Target, a secreted protein/lipoprotein from Pseudonocardiaceae: MSNIGTNRRRLHVILAGTFAMLLTGCSGENNPAPSPSSSPNLSAPSQAATSSAQDERAAVETAYTQFWVSTFHASDKPENTWHDVVAAVAVDPQLTTTLNAMQSQKQAGIKVYGDVTARIVSVQITGASAKVVDCQDGSRAGQADAKTGDRKTVGVPRNPVNADLKRDSADGRWKVAQVTFPGGTC

Starting design, a 70-residue minibinder: MASDHGIWIMEIEVDGEPREYGVSVIPLEDKKRFHLSVYDDENQVIKEKELDKPLSFEELKEVIRELLKE

Modelled complex:
Amino acid sequence: MSNIGTNRRRLHVILAGTFAMLLTGCSGENNPAPSPSSSPNLSAPSQAATSSAQDERAAVETAYTQFWVSTFHASDKPENTWHDVVAAVAVDPQLTTTLNAMQSQKQAGIKVYGDVTARIVSVQITGASAKVVDCQDGSRAGQADAKTGDRKTVGVPRNPVNADLKRDSADGRWKVAQVTFPGGTC
Amino acid sequence: MASDHGIWIMEIEVDGEPREYGVSVIPLEDKKRFHLSVYDDENQVIKEKELDKPLSFEELKEVIRELLKE
Repeated sequence: MSNIGTNRRRLHVILAGTFAMLLTGCSGENNPAPSPSSSPNLSAPSQAATSSAQDERAAVETAYTQFWVSTFHASDKPENTWHDVVAAVAVDPQLTTTLNAMQSQKQAGIKVYGDVTARIVSVQITGASAKVVDCQDGSRAGQADAKTGDRKTVGVPRNPVNADLKRDSADGRWKVAQVTFPGGTC
Repeated sequence: MASDHGIWIMEIEVDGEPREYGVSVIPLEDKKRFHLSVYDDENQVIKEKELDKPLSFEELKEVIRELLKE
């Protein structure tokens, strides 16, 4: 039996299905005293530096995840919006690579369905560069005929992804500079 | 159609029977040529070919069927 189609059967993936959202938040009036206005806070203790390192790692993970969230279905938008959508989350060479892939999909009459899910294995940050290793779950995503919706492929449940990110000096945000797919398993 | 998202599982009719294969189509650096790889159910590459344009699903299936005859 080909195992290609079987991986989708019993996945006990914990969906974020119930996006119970919400909202959040703000109830944190529990001690909200963060007067954001204590504006000239001069103390920059070493704890802030440690927090900064954890904050940088979280920012890198978020930027990597947001790259997929923002680009996976971006070709469904009007073509004149594509550059700005992708440039918000990617820099060259990935910016150009992603735009070219979106154009190829349009020319071939293909769209994607579903979503891929990041399962980040590691993050390494060096200055304004970072490397992310992801064992991406593509089992709920695939390609379909854009006119009919007929699904033609499905992704693999453990898809290795390597990403290089850079902090863009123009806006201070981390953005994906290159994605590669080394193959194999994870 | 080419995908730069890694390996996609595709159903291809071979000799009248549906079979599933892993397929990857990776753009080369000039973005005008693409490397096609076809995988068996043990994740081994069994056929490869360089393509000179992006293909539709039906064109890709036909290319893969011809490769599988070799």

The site combined a target strand running from K152 to V156, the neighboring residues I110, Q143 and F181, and a helix bearing T97. The binder's first strand lay along that target strand, with a backbone hydrogen bond joining binder I9 to target V154. Every structure, gain, loss and neutral result here was computed, not measured. Each trial applied its swaps to the baseline, meaning the best design up to that point.

## Trial 1: E20T and D41E

Together, E20T and D41E were expected to hurt badly. Binder E20, on the second strand, had rested against target I4, while loop residue D41 had no consistent partner. The variant could not be placed reliably on the target, so neither swap could be singled out as the cause. The starting design remained the baseline.

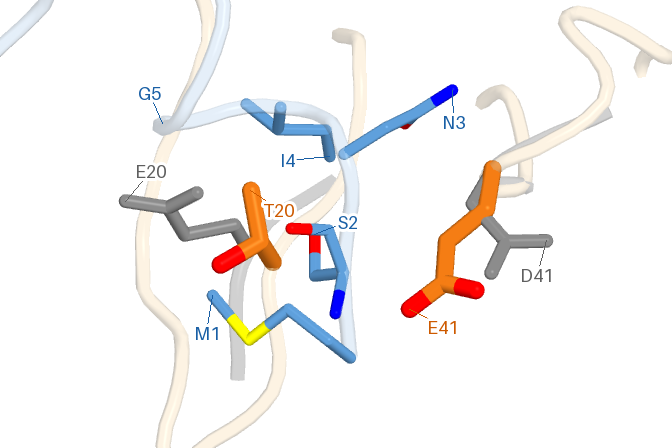
E20T and D41E overlaid on the earlier pose near target M1 to G5, with old side chains gray, new ones orange and target residues blue. Each close-up shows one of several predicted models, with close polar atoms joined by dashes; the discussion ignores those that don't recur across predictions.

## Trial 2: H5N and G6W

With H5N and G6W, the design was expected to be a weaker binder, and it was set aside. In the binder's opening loop, H5 had leaned on target F181, and G6 had grazed target N159 and F181. Tryptophan may have been hard to accommodate in place of glycine, but no dependable pose emerged to check this.

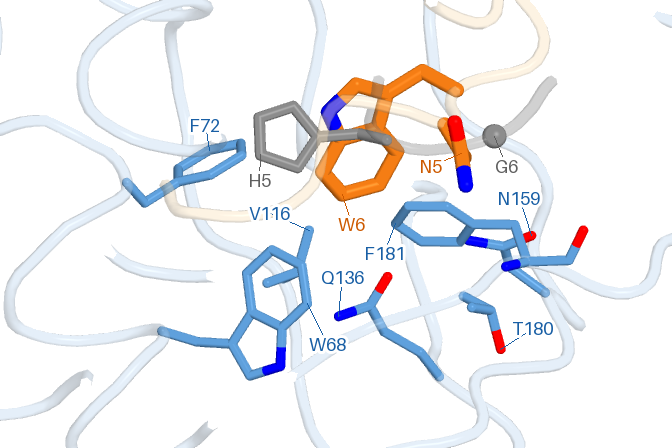
H5N and G6W overlaid on the earlier pose near target W68, F72, N159 and F181.

## Trial 3: A2V and N43Q

The swaps A2V and N43Q were expected to help greatly, and both entered the baseline. Binder N43 had only brushed target T185. From the same loop position, Q43 lay against target V156, G184 and T185 and hydrogen-bonded to the backbone of R158 and G184. Glutamine's extra methylene plausibly brought its amide within reach. Binder V2 gained just a faint contact with target Q143, although the swaps were not tested separately.

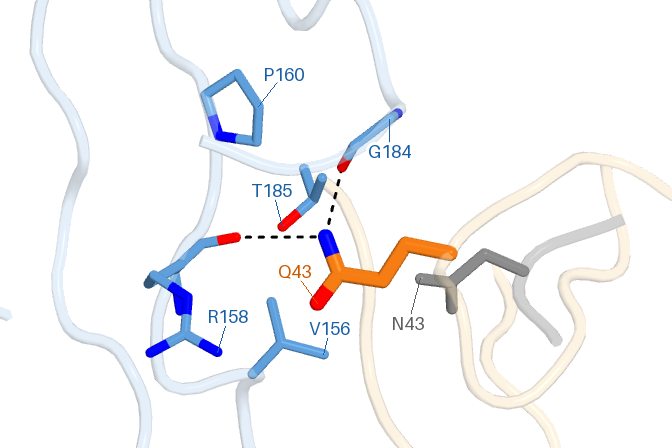
N43Q beside target V156, R158, G184 and T185.

## Trial 4: G6Y

G6Y was expected to hurt and was not kept. Where glycine had made only glancing contact, binder Y6 pressed against target N159 and F181 and hydrogen-bonded to Q136. However, the binder moved, and its Q43 no longer nestled against target G184. The ring's new contacts may have come at the expense of the wider fit.

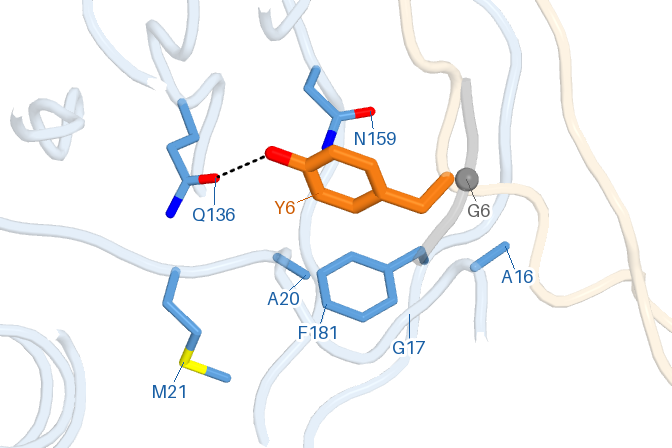
G6Y near target Q136, N159 and F181, with the old binder overlaid on the new pose.

## Trial 5: G6A and K31E

Combining G6A with K31E was expected to give a much weaker binder, so the baseline stood. Binder A6 settled against target F181, and E31 made fuller contact with target N100 than K31 had, while the pose shifted. These closer contacts did not explain the loss.

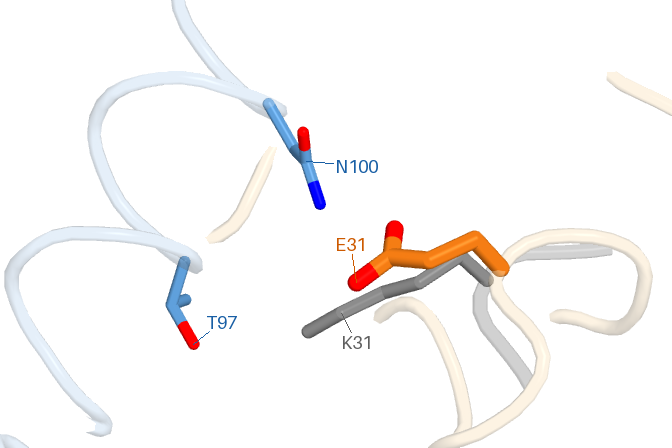
K31E beside target T97 and N100.

## Trial 6: G6S and I7E

G6S with I7E was expected to hurt severely, and both were dropped. Binder I7, next to the lightly engaged G6, had sat against target V156, but the variant's placement was too uncertain to read contacts from. A charged glutamate would be a poor partner for that nonpolar valine, though losing the flexible glycine may also have mattered.

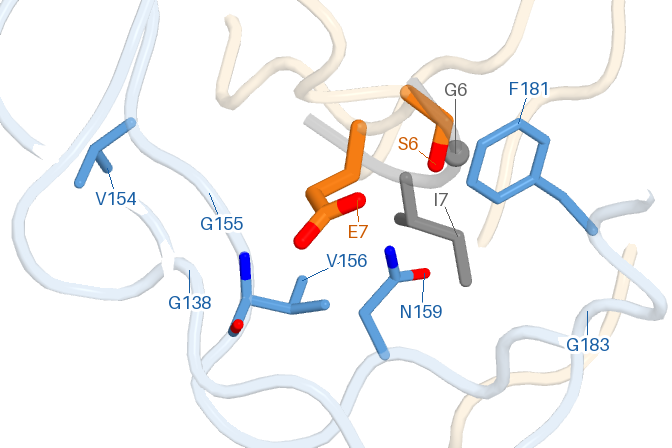
G6S and I7E overlaid on the earlier pose near target V154, V156, N159 and F181.

## Trial 7: W8F

W8F was expected to help, and it joined the baseline. On the binder's first strand, W8 had spanned target G142 and T153 to G155, whereas F8 kept only T153. In the shifted pose, binder I7 gained a hydrogen bond from its backbone to target N159 and contact with G183. Binder F57 reached target T153, though binder Q43 lost its packing against target G184. The smaller ring perhaps let the strand seat more comfortably.

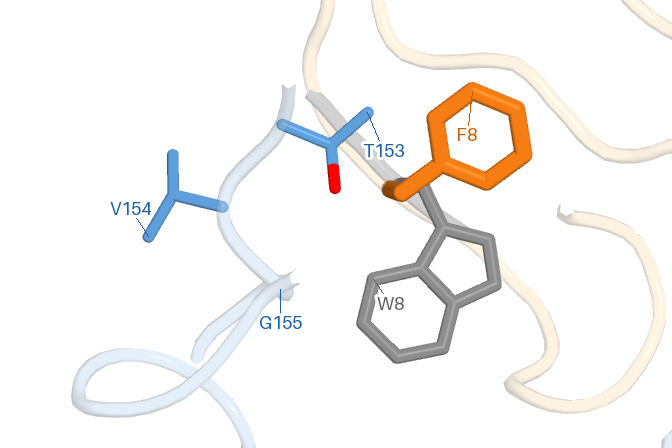
W8F near target T153, V154 and G155, with the old binder overlaid on the new pose.

## Trial 8: P27L and K31Q

The variant carrying P27L and K31Q was expected to be a much stronger binder and became the baseline. Neither old residue had held a steady contact in the preceding baseline. Now L27, on the binder's second strand, lay against T97 and N100 of the target helix. Binder Q31 met target T96 and T97 and hydrogen-bonded to T97 and N100, polar partners well suited to a neutral amide.

The pose also shifted. Binder I7 formed a backbone-to-backbone hydrogen bond with target V156, and binder F8 and M10 met target Q143 and T153, respectively. Binder I7 left target G183, and binder F57 left target T153. Engaging helix and strand together probably accounted for the gain, which belonged to the swaps as a pair.

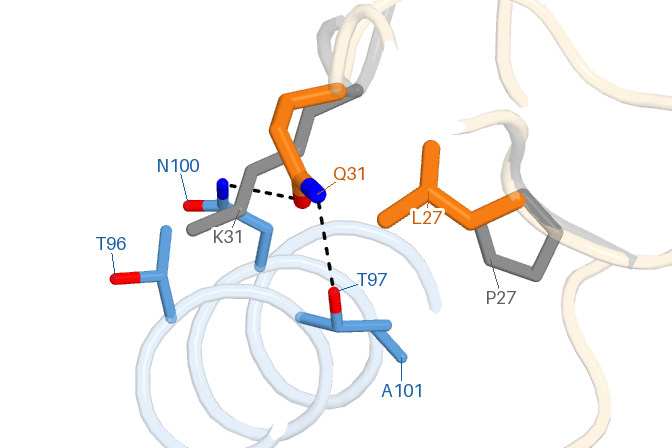
P27L and K31Q near target T96, T97 and N100, with the old binder overlaid on the new pose.

## Trial 9: E29N and Y39F

E29N and Y39F were expected to hurt considerably and were discarded. Binder loop position 29 went from no regular partner to grazing target Q178. On the binder's third strand, Y39 had skimmed target G183 and G184, while F39 skimmed only G183. Such small differences left the size of the loss unexplained.

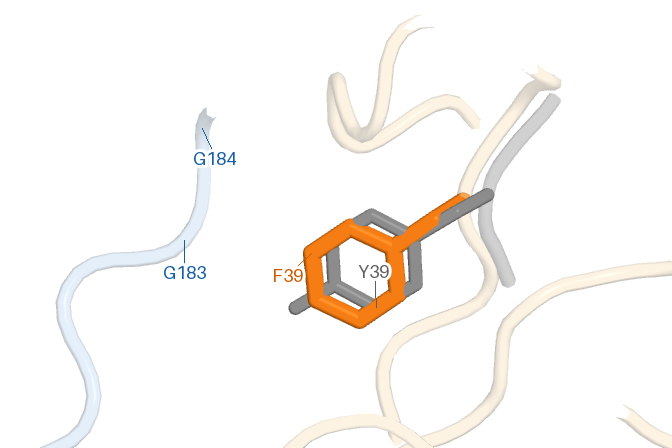
Y39F beside target G183 and G184.

## Trial 10: Q43H and F57W

A much weaker binder was expected from Q43H with F57W, and neither was kept. Binder H43 lacked glutamine's hydrogen bonds to the target backbone, retaining only a light touch on T185. In the binder's helix, W57 held target I110 and K152 but traded Q143 and A144 for T153. The binder shifted, losing its backbone bond to target V156 and the contacts of its F34 and P54 with target S104. Either swap could have caused the wider disruption.

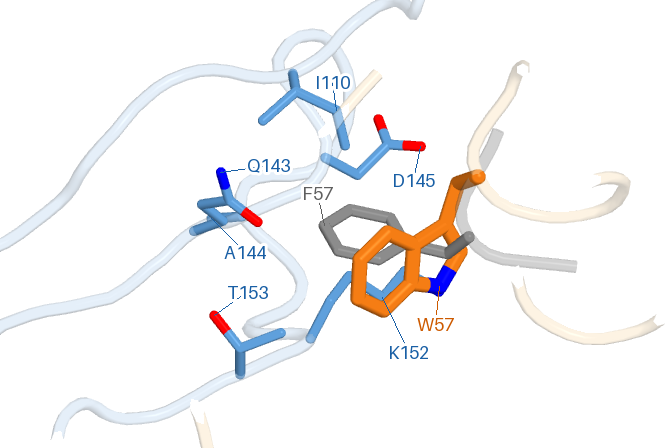
F57W among target I110, Q143, A144, K152 and T153.

## Trial 11: M1D and I26L

M1D and I26L were expected to make little difference, leaving the baseline unchanged. Binder D1 stayed against target I110 and replaced methionine's packing against target Q143 with a hydrogen bond. Binder L26 met target F181 as I26 had, consistent with either aliphatic side chain suiting that aromatic ring.

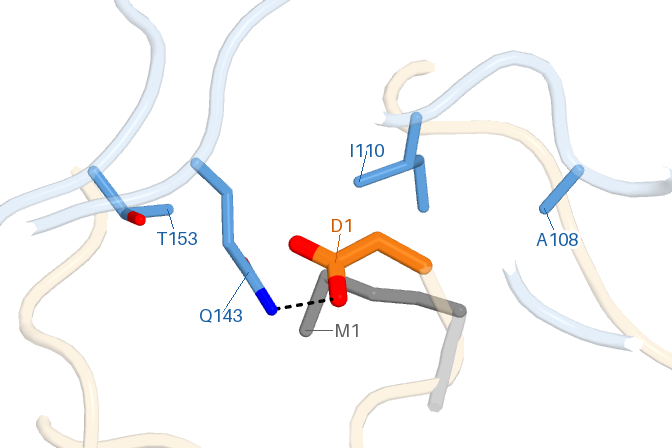
M1D near target A108, I110 and Q143.

## Trial 12: S3G

S3G was expected neither to help nor to hurt, and it was not adopted. This binder loop position exchanged a marginal contact with target Q143 for an equally marginal one with A101, suggesting that the serine contributed little.

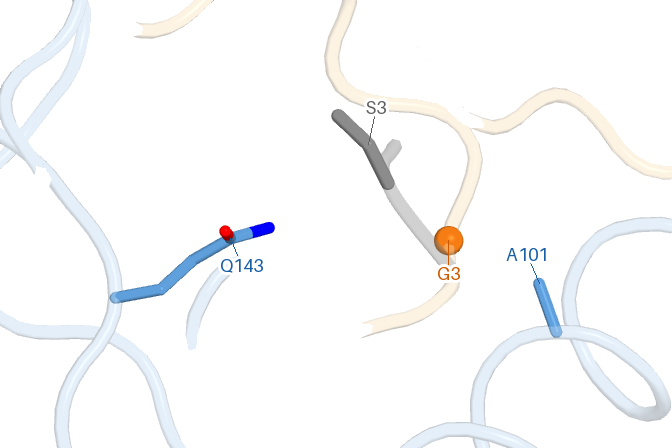
S3G near target A101 and Q143.

## Trial 13: Q31R and Q43D

Swapping in Q31R and Q43D was expected to hurt greatly, so both glutamines stayed. Binder R31 only skirted the target helix, without the hydrogen bonds to T97 and N100, and binder D43 had no lasting target contact. Aspartate is shorter than glutamine and cannot donate a side-chain hydrogen bond, which may explain its disengagement. As the pose moved, the backbone bond to target V156 disappeared, binder F8 left target Q143, and binder L27 left target N100.

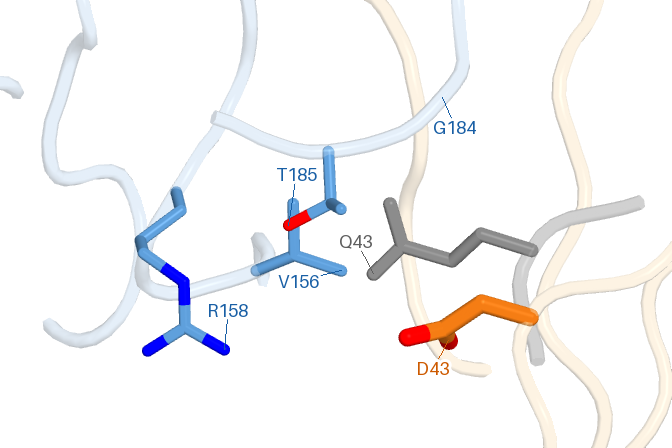
Q43D near target V156, R158, G184 and T185.

## Trial 14: Q31M and F57Y

With Q31M and F57Y, the design was expected to be a far weaker binder and was passed over. Binder M31 still lay against target T96 and T97 but lacked the amide's hydrogen bonds. Binder Y57 added a hydrogen bond to target Q143 and exchanged A144 for T153. Meanwhile, the binder's first strand lost its backbone bond to target V156, along with the contacts from its F8 to target Q143 and its M10 to target T153. The new hydroxyl apparently could not offset these losses.

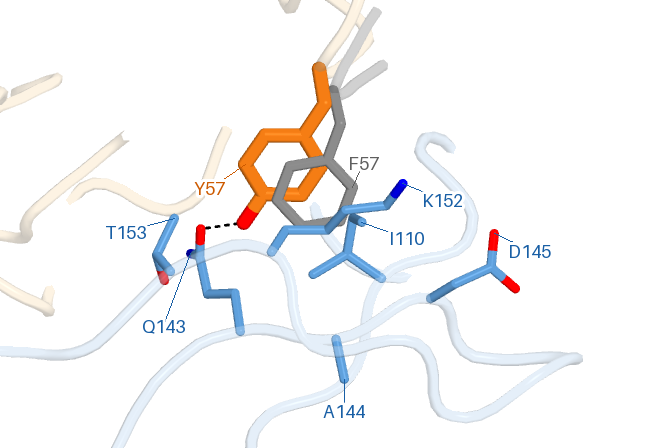
F57Y among target I110, Q143, A144, K152 and T153.

## Trial 15: H5F and Q43D

The pairing of H5F and Q43D was expected to hurt badly and was not carried forward. Binder F5 rested on target F72 and V112, where histidine had made only light contacts nearby. Binder D43, however, lost glutamine's hydrogen bonds and merely brushed target T185. The pose shifted and the backbone bond to target V156 broke. The resemblance to trial 13 cast suspicion on Q43D, though neither trial isolated it.

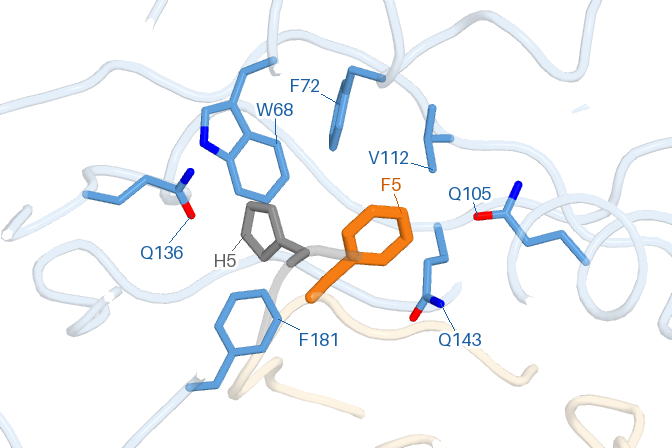
H5F near target W68, F72, V112 and F181.

## Trial 16: H5L and F57D

H5L plus F57D was expected to yield a much weaker binder, and the baseline held. Binder H5 had been loosely engaged, whereas F57 had fitted against target I110, Q143, A144 and K152. Replacing that ring with a small charged group plausibly removed useful packing, but the variant had no trustworthy pose to confirm it.

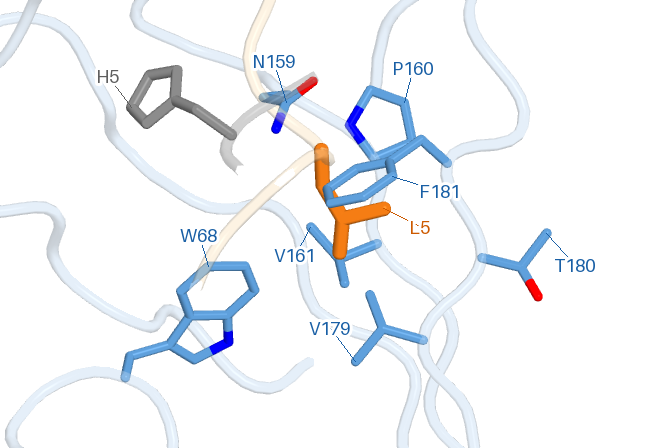
H5L overlaid on the earlier pose near target W68, N159 and F181.

## Trial 17: L27R

L27R was expected to leave binding about the same, and leucine was retained. Binder R27 gave up target T97 but stayed against N100, hydrogen-bonding to that residue's backbone and to target S104. Elsewhere, binder F34, P54 and F57 lost contact with target S104, Q107 and A144, respectively. The polar gains and packing losses may have cancelled out.

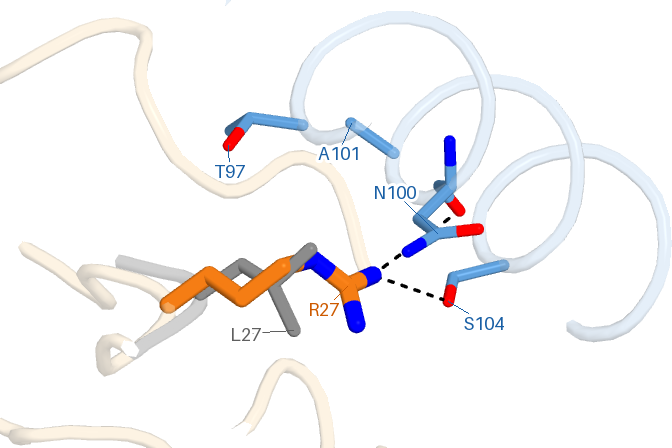
L27R beside target T97, N100, A101 and S104.

## Trial 18: I9V

I9V was expected to be roughly neutral and was not taken up. Binder V9 preserved the backbone hydrogen bond with target V154 but no longer reached V156, and binder P54 slipped away from target Q107. The backbone pairing seemed to matter more here than isoleucine's extra carbon.

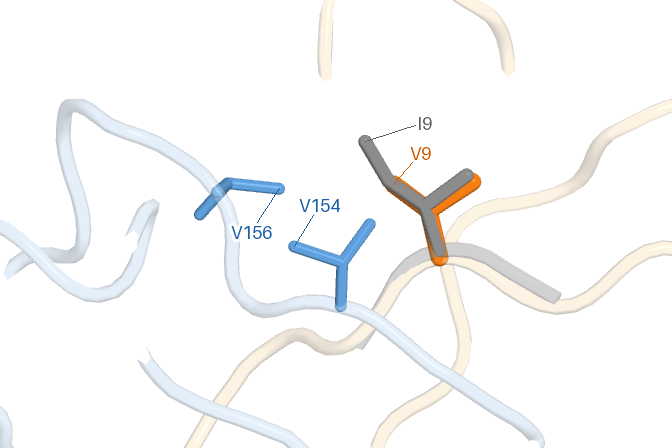
I9V beside target V154 and V156.

## The resulting design and what the target favored

The best design came from trial 8 and carried A2V, W8F, P27L, K31Q and N43Q. It was expected to be a much stronger binder than the starting design, and its interface was modelled with confidence.

Final design: MVSDHGIFIMEIEVDGEPREYGVSVILLEDQKRFHLSVYDDEQQVIKEKELDKPLSFEELKEVIRELLKE

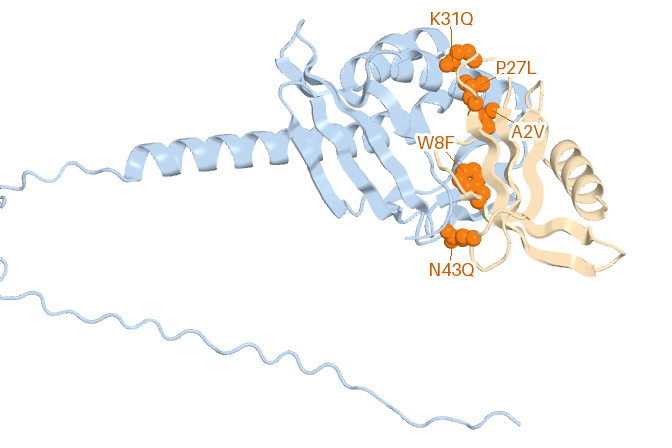
The whole final complex, with the target pale blue, the binder pale orange and side chains that differ from the start as orange spheres.

The predictions favored a binder strand paired with the target's, with aliphatic residues at binder positions 7 and 9 making backbone bonds to target V156 and V154. Between them, phenylalanine was preferred to tryptophan, joining binder M10 against target T153. Binder F57 covered the patch around target I110 and K152, while isoleucine or leucine at binder position 26 suited target F181.

They also favored neutral amides in two binder loops: Q43 reaching the target backbone at R158 and G184, and Q31 bonding to target T97 and N100. Binder L27, F34 and P54 lined the same target helix, with arginine tolerated at position 27.

The changes to avoid, on these predictions, were replacing binder G6, Q31, Q43 or F57, putting a charge at binder position 7, and combining E29N with Y39F. Apart from G6Y, that evidence came from paired swaps, so individual blame remained uncertain. New local contacts did not rescue any variant that lost the glutamine hydrogen bonds at either loop together with the backbone bond to target V156.